# Side-chain swaps in a nanobody modelled against a bacterial UPF0235 protein

The starting design was a 112-residue nanobody (VHH) that could not be placed with confidence on its target, the bacterial UPF0235 protein D0Y96_08495. All structures and outcomes described here were computed, and none was checked by experiment.

Target sequence: MPETAVSRLVKDSRDGARFMVRVTPRASRTALTGVMGAGDEAAVKVALQAPPVEGKANAALVEFLAELLDVPRTTVEIAGGAQSRNKLIAVRGRPAAEIAAKLEEAMGRVKA

Starting nanobody: EVQLVESGGGLVQAGGSLRLSCVASGITLSDDGGAWYRQPPGNERDWVATIYKDKPFYADSVKGRFTVSRDNAKNTLYLQMNSLEPEDTATYYCWDFDNDIWGQGTLVTVSS

Modelled complex:
């Protein structure tokens, strides 16, 4: 099967899988909203319905991603960019291909 | 008092097999599962295998050679390692999802 755009977003790492997320805070609801960028700098877009307190926004993102990807919350962390809208997400103990498939499935539910 | 204890490591020739065990004490292992990691000498800890909701996941380097499993009656997580290679030499650690704790590790040395 040909490689999808989402499969290019998720990279294998030493501890599992990693991908970039671009966050839009203070949204009316928390949701995946698409992808942006190209190549190695591509990111998954996430709108967050979270208060403007950094720790709460980051916790909301981690909880959302853990539920979306069907992984334990303890396996999801913000590995870089905690104070930035551009965040590097690590999912421990999963291969990139599996995480990419989960993201693609979730993107199929997003109406363009 | 609350701990995970790995065992079953040792010296083995390439092509051989070992079965690692991870026994929890002071807690019950997560019904959702856990993971195995390894730290080669002088290197960072690498993900090896995960079992989550009875579904196994493997790093590419061990896929087809290693099998992760659990026995809830024995409060034990297992890693069956077949067709061992010198590159598998590492200290192996188990990790429990719900309690976010690691064991002390068990050394596996694979000689050619």
């Amino acid at each position: 099967m040909p490689e999808t755009a989402v499969s290019r977003l998720v990279k294998d790492s030493r501890d599992g899988a990693r991908f970039m997320v671009r966050v839009t805070p203070r949204a009316s609801r928390t949701a995946l909203t698409g992808v942006m960028g190209a190549g190695d700098e591509a990111a998954v877009k996430v709108a967050l319905q979270a208060p403007p307190v950094e720790g709460k926004a980051n916790a909301a993102l981690v909880e959302f991603l853990a539920e979306l990807l069907d992984v334990p919350r303890t396996t999801v962390e913000i590995a870089g960019g905690a104070q930035s809208r551009n965040k590097l997400i690590a999912v421990r103990g999963r291969p990139a291909a599996e995480i990419a498939a989960k993201l693609e499935e979730a993107m199929g539910r997003v109406k363009a | 008092e609350v701990q995970l204890v790995e065992s079953g490591g040792g010296l083995v020739q390439a092509g051989g097999s070992l079965r690692l065990s991870c026994v929890a004490s002071g807690i019950t292992l997560s019904d959702d599962g856990g993971a195995w990691y390894r730290q080669p000498p002088g290197n960072e800890r690498d993900w090896v295998a995960t079992i989550y909701k009875d579904k196994p996941f493997y790093a590419d380097s061990v896929k087809g050679r290693f099998t992760v499993s659990r026995d809830n009656a024995k409060n034990t997580l297992y890693l069956q390692m077949n067709s061992l290679e010198p590159e598998d030499t590492a200290t192996y650690y188990c990790w429990d999802f719900d309690n976010d704790i690691w064991g002390q590790g068990t050394l596996v040395t694979v000689s050619s």

Residues are numbered sequentially along each chain, not by an antibody scheme. Every swap was made in the nanobody's complementarity-determining regions (CDRs), and each step was compared with the template, meaning the best design up to that point.

## 1. p.Thr50Ser, p.Tyr52Asn and p.Asp100Tyr

Two CDR2 side chains were made smaller, and an acid in CDR3 became aromatic. None of the original residues had a reliable target partner. Predicted binding was weaker, and the template was kept. The variant also lacked a dependable pose, so contacts could not explain the decline.

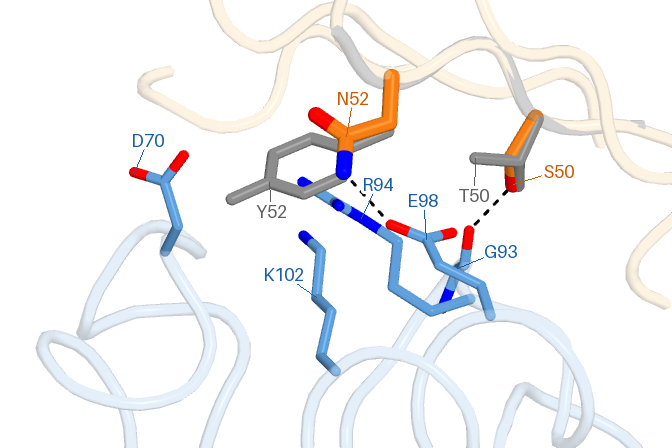
Swaps p.Tyr52Asn and p.Thr50Ser with target Asp70, Gly93, Arg94 and Glu98; in the close-ups, old side chains are gray, new ones orange and target residues blue. Throughout, dashed lines are the polar contacts of just the one model drawn; the discussion ignores those that don't recur across predictions.

## 2. p.Lys53Val

Lys53 in CDR2, which had no assignable contact, gave way to a short, branched hydrocarbon. The result was a poorer predicted binder and was discarded. Removing the positive charge left the nanobody's placement unresolved.

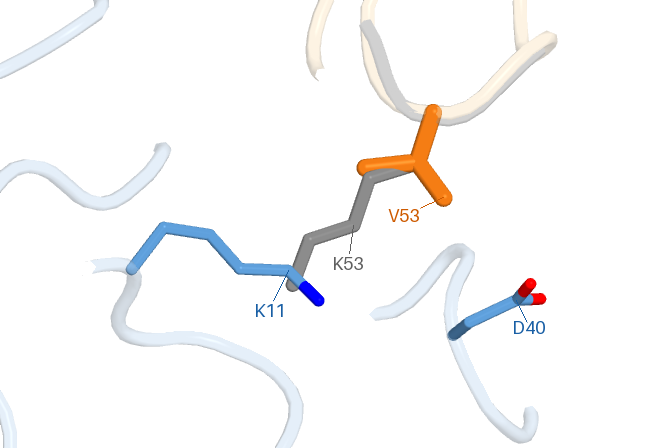
Overlay of p.Lys53Val with target Lys11 and Asp40.

## 3. p.Tyr52Arg and p.Phe57Tyr

This step put a long, positive side chain at position 52 and added a hydroxyl to the ring at 57. Both CDR2 sites lacked defined partners beforehand. The pair was inferior by the score and was not retained. No trustworthy interface emerged, and the two effects could not be separated.

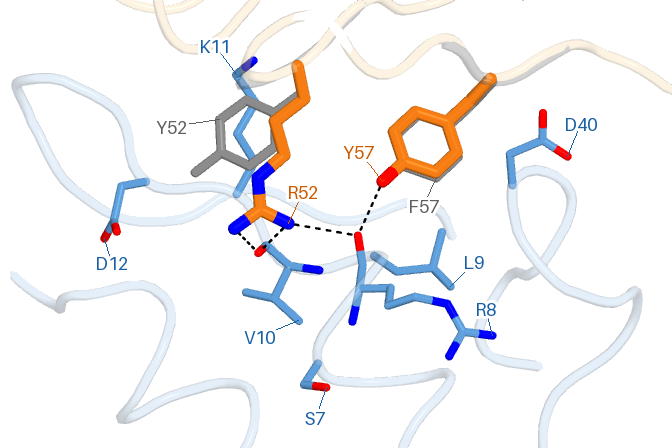
Overlay of p.Tyr52Arg and p.Phe57Tyr with target Ser7 through Asp12 and Asp40.

## 4. p.Tyr52Ala, p.Phe57Ile and p.Asp100Ser

The CDR2 rings at 52 and 57 were removed along with the charge at 100, all from sites with no established contacts. Predicted affinity was lower, so the template stood. Docking remained too uncertain to suggest a cause.

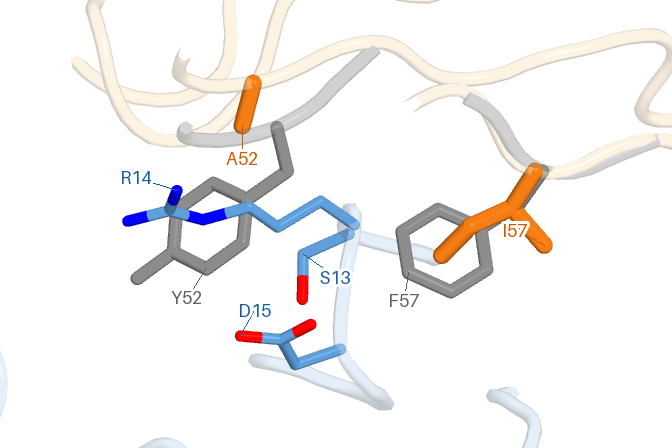
Overlay of p.Phe57Ile and p.Tyr52Ala with target Ser13, Arg14 and Asp15.

## 5. p.Tyr52Ile

Tyr52, still without a known partner, was exchanged on its own for nonpolar isoleucine. This weakened predicted binding, and the swap was dropped. A side chain unable to form hydrogen bonds did not settle the pose.

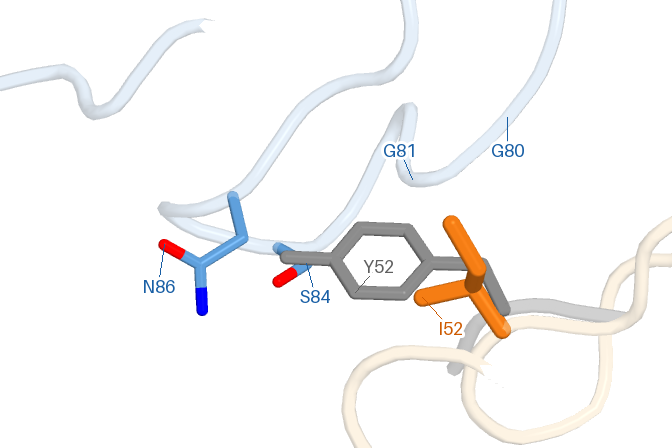
Overlay of p.Tyr52Ile with target Gly80, Gly81, Ser84 and Asn86.

## 6. p.Phe57Leu

Leucine kept position 57 hydrophobic while removing the phenylalanine ring, whose contacts were undefined. The variant was a poorer predicted binder and was set aside. It too had no reliable placement from which to read a reason.

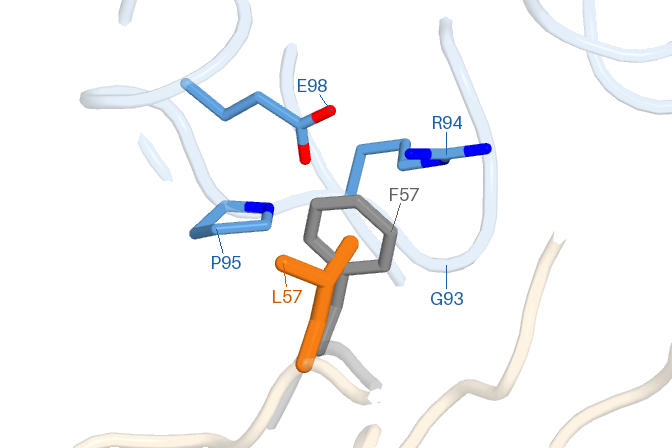
Swap p.Phe57Leu with target Gly93, Arg94, Pro95 and Glu98.

## 7. p.Tyr52His and p.Phe57Tyr

Position 52 received a smaller, nitrogen-containing ring, and position 57 gained a hydroxyl. Neither old residue had a secure place on the target. Predicted binding was far stronger, and this design became the template.

A credible pose now appeared. His52 lay against target loop residues Pro72 and Arg94 and formed a hydrogen bond to Arg94. Tyr57 rested on target Arg94, Pro95 and the helix residue Glu98. Rings with polar groups plausibly suited this mixture of prolines and charged side chains. Tyr57 had not helped when paired with Arg52 in step 3, so it was not sufficient in every setting, but the gain here belonged to the pair.

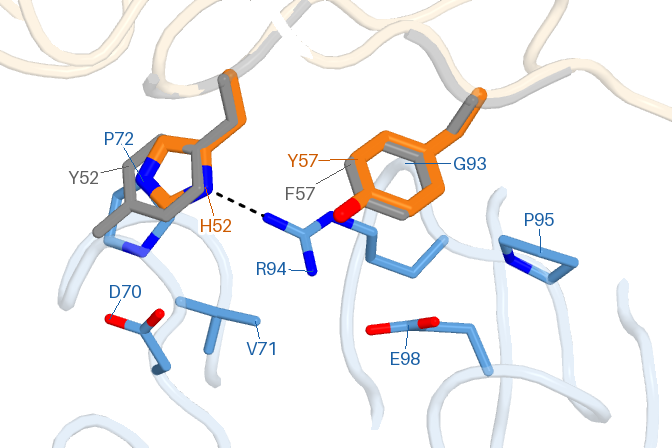
Swaps p.Tyr52His and p.Phe57Tyr with target Asp70, Val71, Pro72, Gly93, Arg94, Pro95 and Glu98.

## 8. p.Asp100His

Asp100 in CDR3, which touched the target helix residue Thr74, was changed to histidine. Predicted affinity fell sharply, and the template was unchanged. The nanobody lost its defined pose. The Thr74 contact hardly explained so large an effect, although a small, negative side chain may have fitted where a bulkier, mostly neutral ring did not.

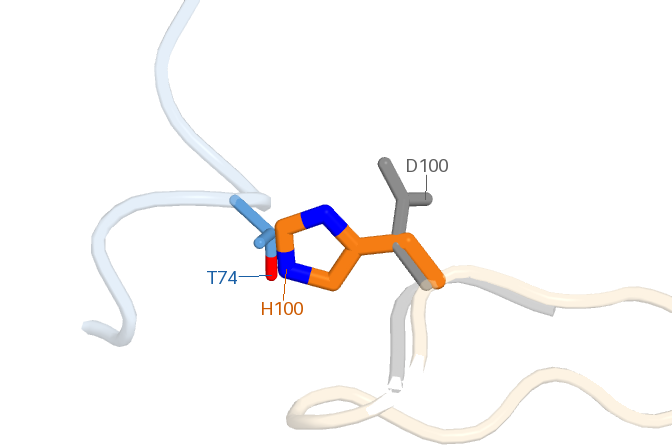
Overlay of p.Asp100His with target Thr74.

## 9. p.Asp32Asn, p.Tyr57Leu and p.Asp100Val

Swaps were made in each CDR. Asp32 had contacted target Pro72, Tyr57 had covered Arg94, Pro95 and Glu98, and Asp100 had met Thr74. The combination was far inferior by the score and was rejected. The pose again became uncertain. Losing the ring or either negative charge could have contributed, and no single swap could be blamed.

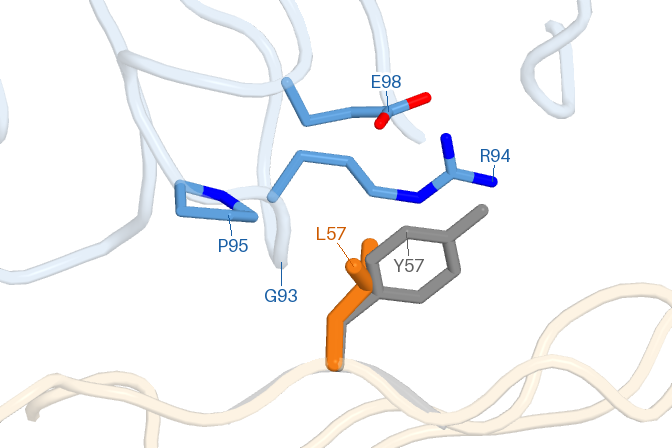
Overlay of p.Tyr57Leu with target Gly93, Arg94, Pro95 and Glu98.

## 10. p.Tyr57His

Tyr57, lying across target Arg94, Pro95 and Glu98, was replaced by a smaller polar ring. This made a much poorer predicted binder, and tyrosine stayed. His57 still touched Arg94 and made a hydrogen bond to Glu98, but its packing against Pro95 and Glu98 was gone. Broad surface coverage apparently mattered more here than the added hydrogen bond.

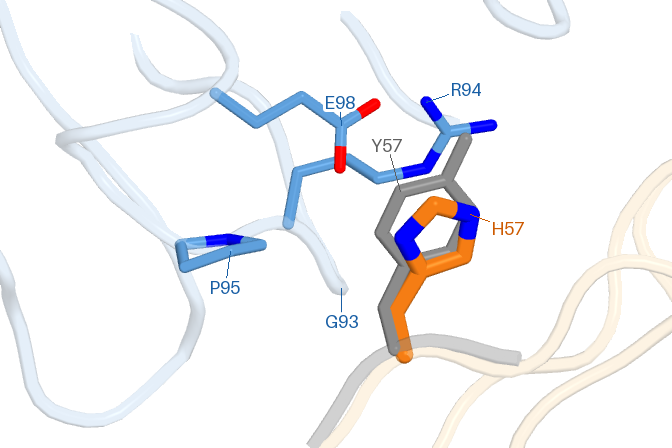
Swap p.Tyr57His with target Gly93, Arg94, Pro95 and Glu98.

## 11. p.His52Asp

Aspartate was substituted for His52, which had been nestled against target Pro72 and Arg94 and hydrogen-bonded to the latter. Predicted binding was much weaker, so His52 was retained. No convincing pose survived. An acid might in principle have paired with Arg94, but it offered little surface to Pro72 and may have been repelled by nearby target Asp70.

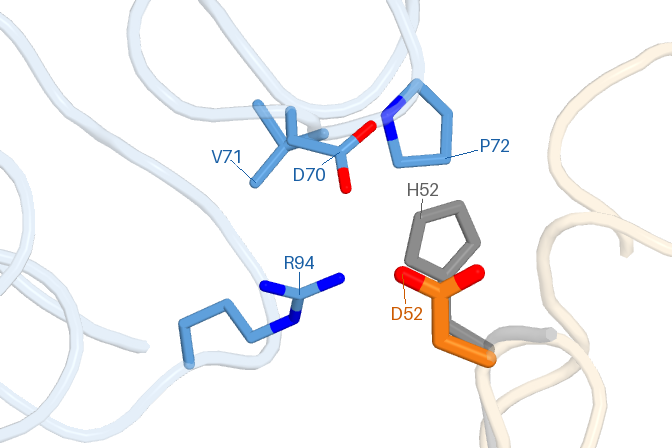
Overlay of p.His52Asp with target Asp70, Val71, Pro72 and Arg94.

## 12. p.Phe97Met

Phe97 in CDR3 was exchanged for methionine. Its ring had leaned on target Pro72 and Thr75, with a backbone hydrogen bond linking the residue to Thr74. Predicted affinity was higher, and the variant became the template. Met97 preserved the same interactions, so the contacts did not account for the gain. A slimmer, flexible side chain may have fitted the junction of the target's loop and helix more comfortably.

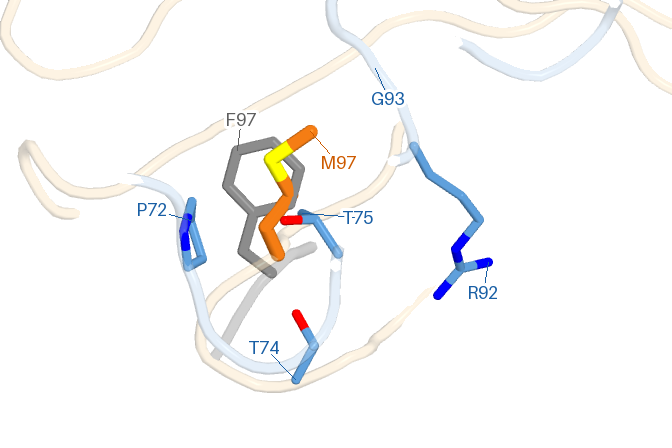
Swap p.Phe97Met with target Pro72, Thr74, Thr75, Arg92 and Gly93.

## 13. p.Lys53Arg

Lys53, which formed a salt bridge with target Asp70, was changed to arginine. Predicted binding was essentially unchanged, and the template kept its lysine. Arg53 made the same bridge, suggesting that either long, positive side chain could serve this loop aspartate.

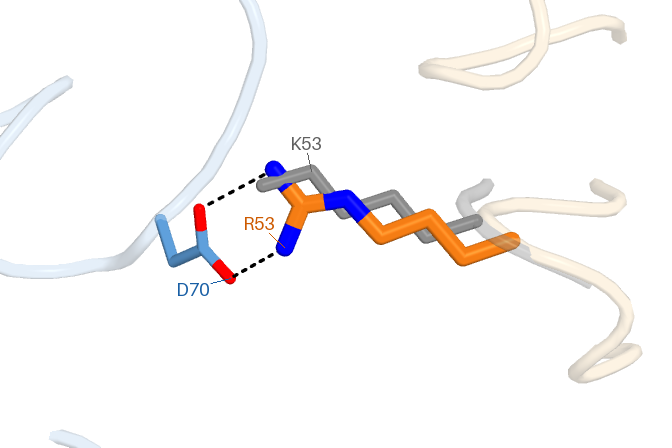
Swap p.Lys53Arg with target Asp70.

## 14. p.Ser30Glu, p.Asp31Asn and p.Asn99Ile

The CDR1 swaps moved a negative charge from position 31 to 30, and the CDR3 swap made position 99 hydrophobic. None of the old residues touched the target consistently. The variant was superior by the score, and all three swaps entered the template.

The new residues made no persistent target contacts either, but others did. Lys53 now pressed against target Asp70, Asp98 met Pro72, and Asp100 formed a salt bridge with the strand residue Arg92. The benefit was probably indirect, perhaps through the shape of the nanobody's loops, and could not be assigned to one swap.

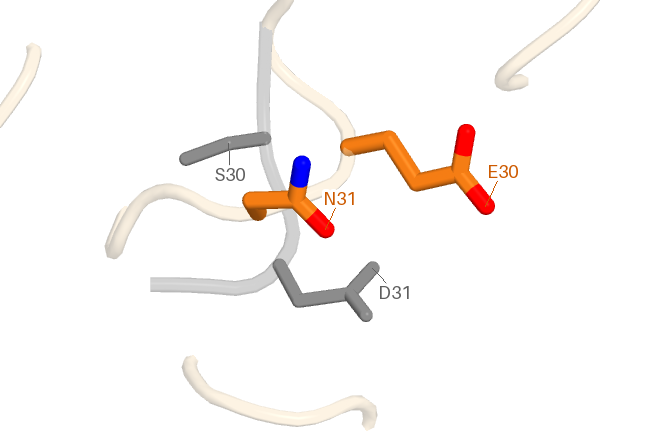
Swaps p.Ser30Glu and p.Asp31Asn, with no target residue close enough to be drawn.

## 15. p.Asp98Tyr

Asp98 in CDR3, in contact with target Pro72, was replaced by a large aromatic residue. Predicted affinity was far lower, and the swap was abandoned. Tyr98 still reached Pro72, but the nanobody shifted, and packing was lost between His52 and target Pro72, Lys53 and Asp70, and Tyr57 and Arg94. The added bulk may have pushed CDR2 out of position, though the lost charge could also have mattered.

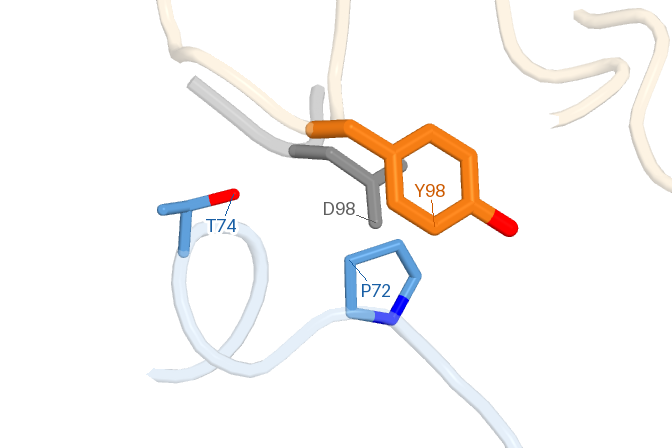
Swap p.Asp98Tyr with target Pro72 and Thr74.

## 16. p.His52Tyr

The original tyrosine was restored in place of His52, which had adjoined target Pro72 and made a hydrogen bond to Arg94. The reversion was a poorer predicted binder, and histidine remained. Tyr52 spread over target Asp70, Val71 and Pro72 but lacked the bond to Arg94. This isolated a contribution from His52, whose compact ring probably placed a polar atom where Arg94 could use it.

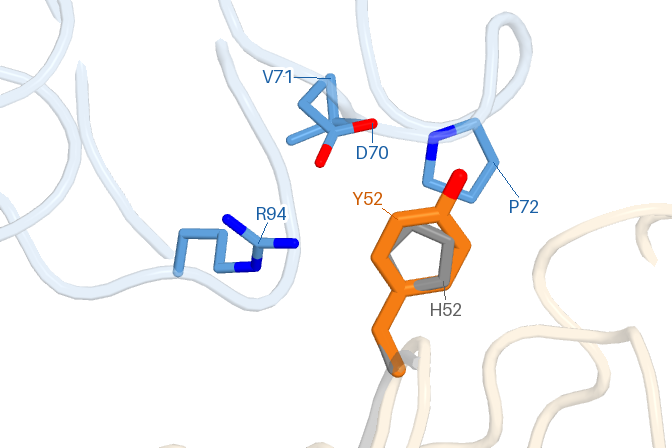
Swap p.His52Tyr with target Asp70, Val71, Pro72 and Arg94.

## The best design and what the target favors

The best design came from step 14 and carried p.Ser30Glu, p.Asp31Asn, p.Tyr52His, p.Phe57Tyr, p.Phe97Met and p.Asn99Ile. Its predicted binding was far stronger than that of the start, and its interface was modelled with moderate confidence.

Final nanobody: EVQLVESGGGLVQAGGSLRLSCVASGITLENDGGAWYRQPPGNERDWVATIHKDKPYYADSVKGRFTVSRDNAKNTLYLQMNSLEPEDTATYYCWDMDIDIWGQGTLVTVSS

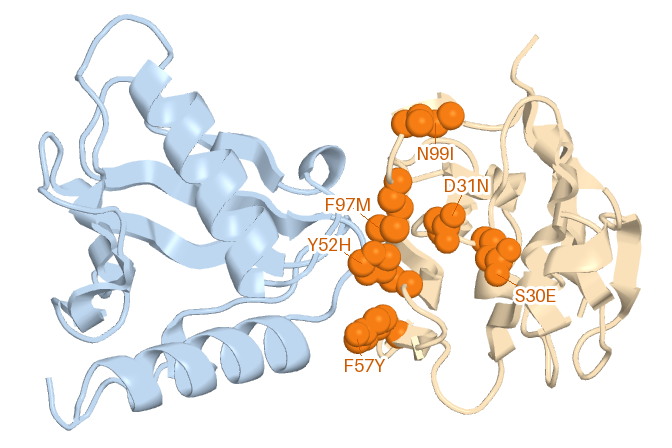
The whole final complex, with the target in pale blue, the nanobody in pale orange and side chains that differ from the start as orange spheres.

Unchanged residues supplied much of the interface, although most were never varied. In the framework, Glu44 and Asp46 formed salt bridges with target Arg14, and Tyr37 hydrogen-bonded to the backbone of Asp15 and Gly93. Trp47 made a backbone hydrogen bond with target Arg14 and covered Asp15 and Gly93 through Pro95. Thr50 in CDR2 bonded to the target's Gly93 backbone, and Trp95 in CDR3 lay against Thr75 and Arg92. Framework Asp60 sat near target Asp12, a possible repulsion left untested.

The predictions favored a binder that gripped the target's loops around Pro72 and Arg94. In CDR2, this meant histidine at 52 to touch Pro72 and bond to Arg94, lysine or arginine at 53 for Asp70, and tyrosine at 57 to span Arg94, Pro95 and Glu98. In CDR3, they preferred methionine to phenylalanine at 97, and aspartate both at 98 beside Pro72 and at 100 beside Thr74 and Arg92. They argued against an acid or a larger ring at 52, a smaller ring at 57, and bulky rings in place of the aspartates at 98 and 100.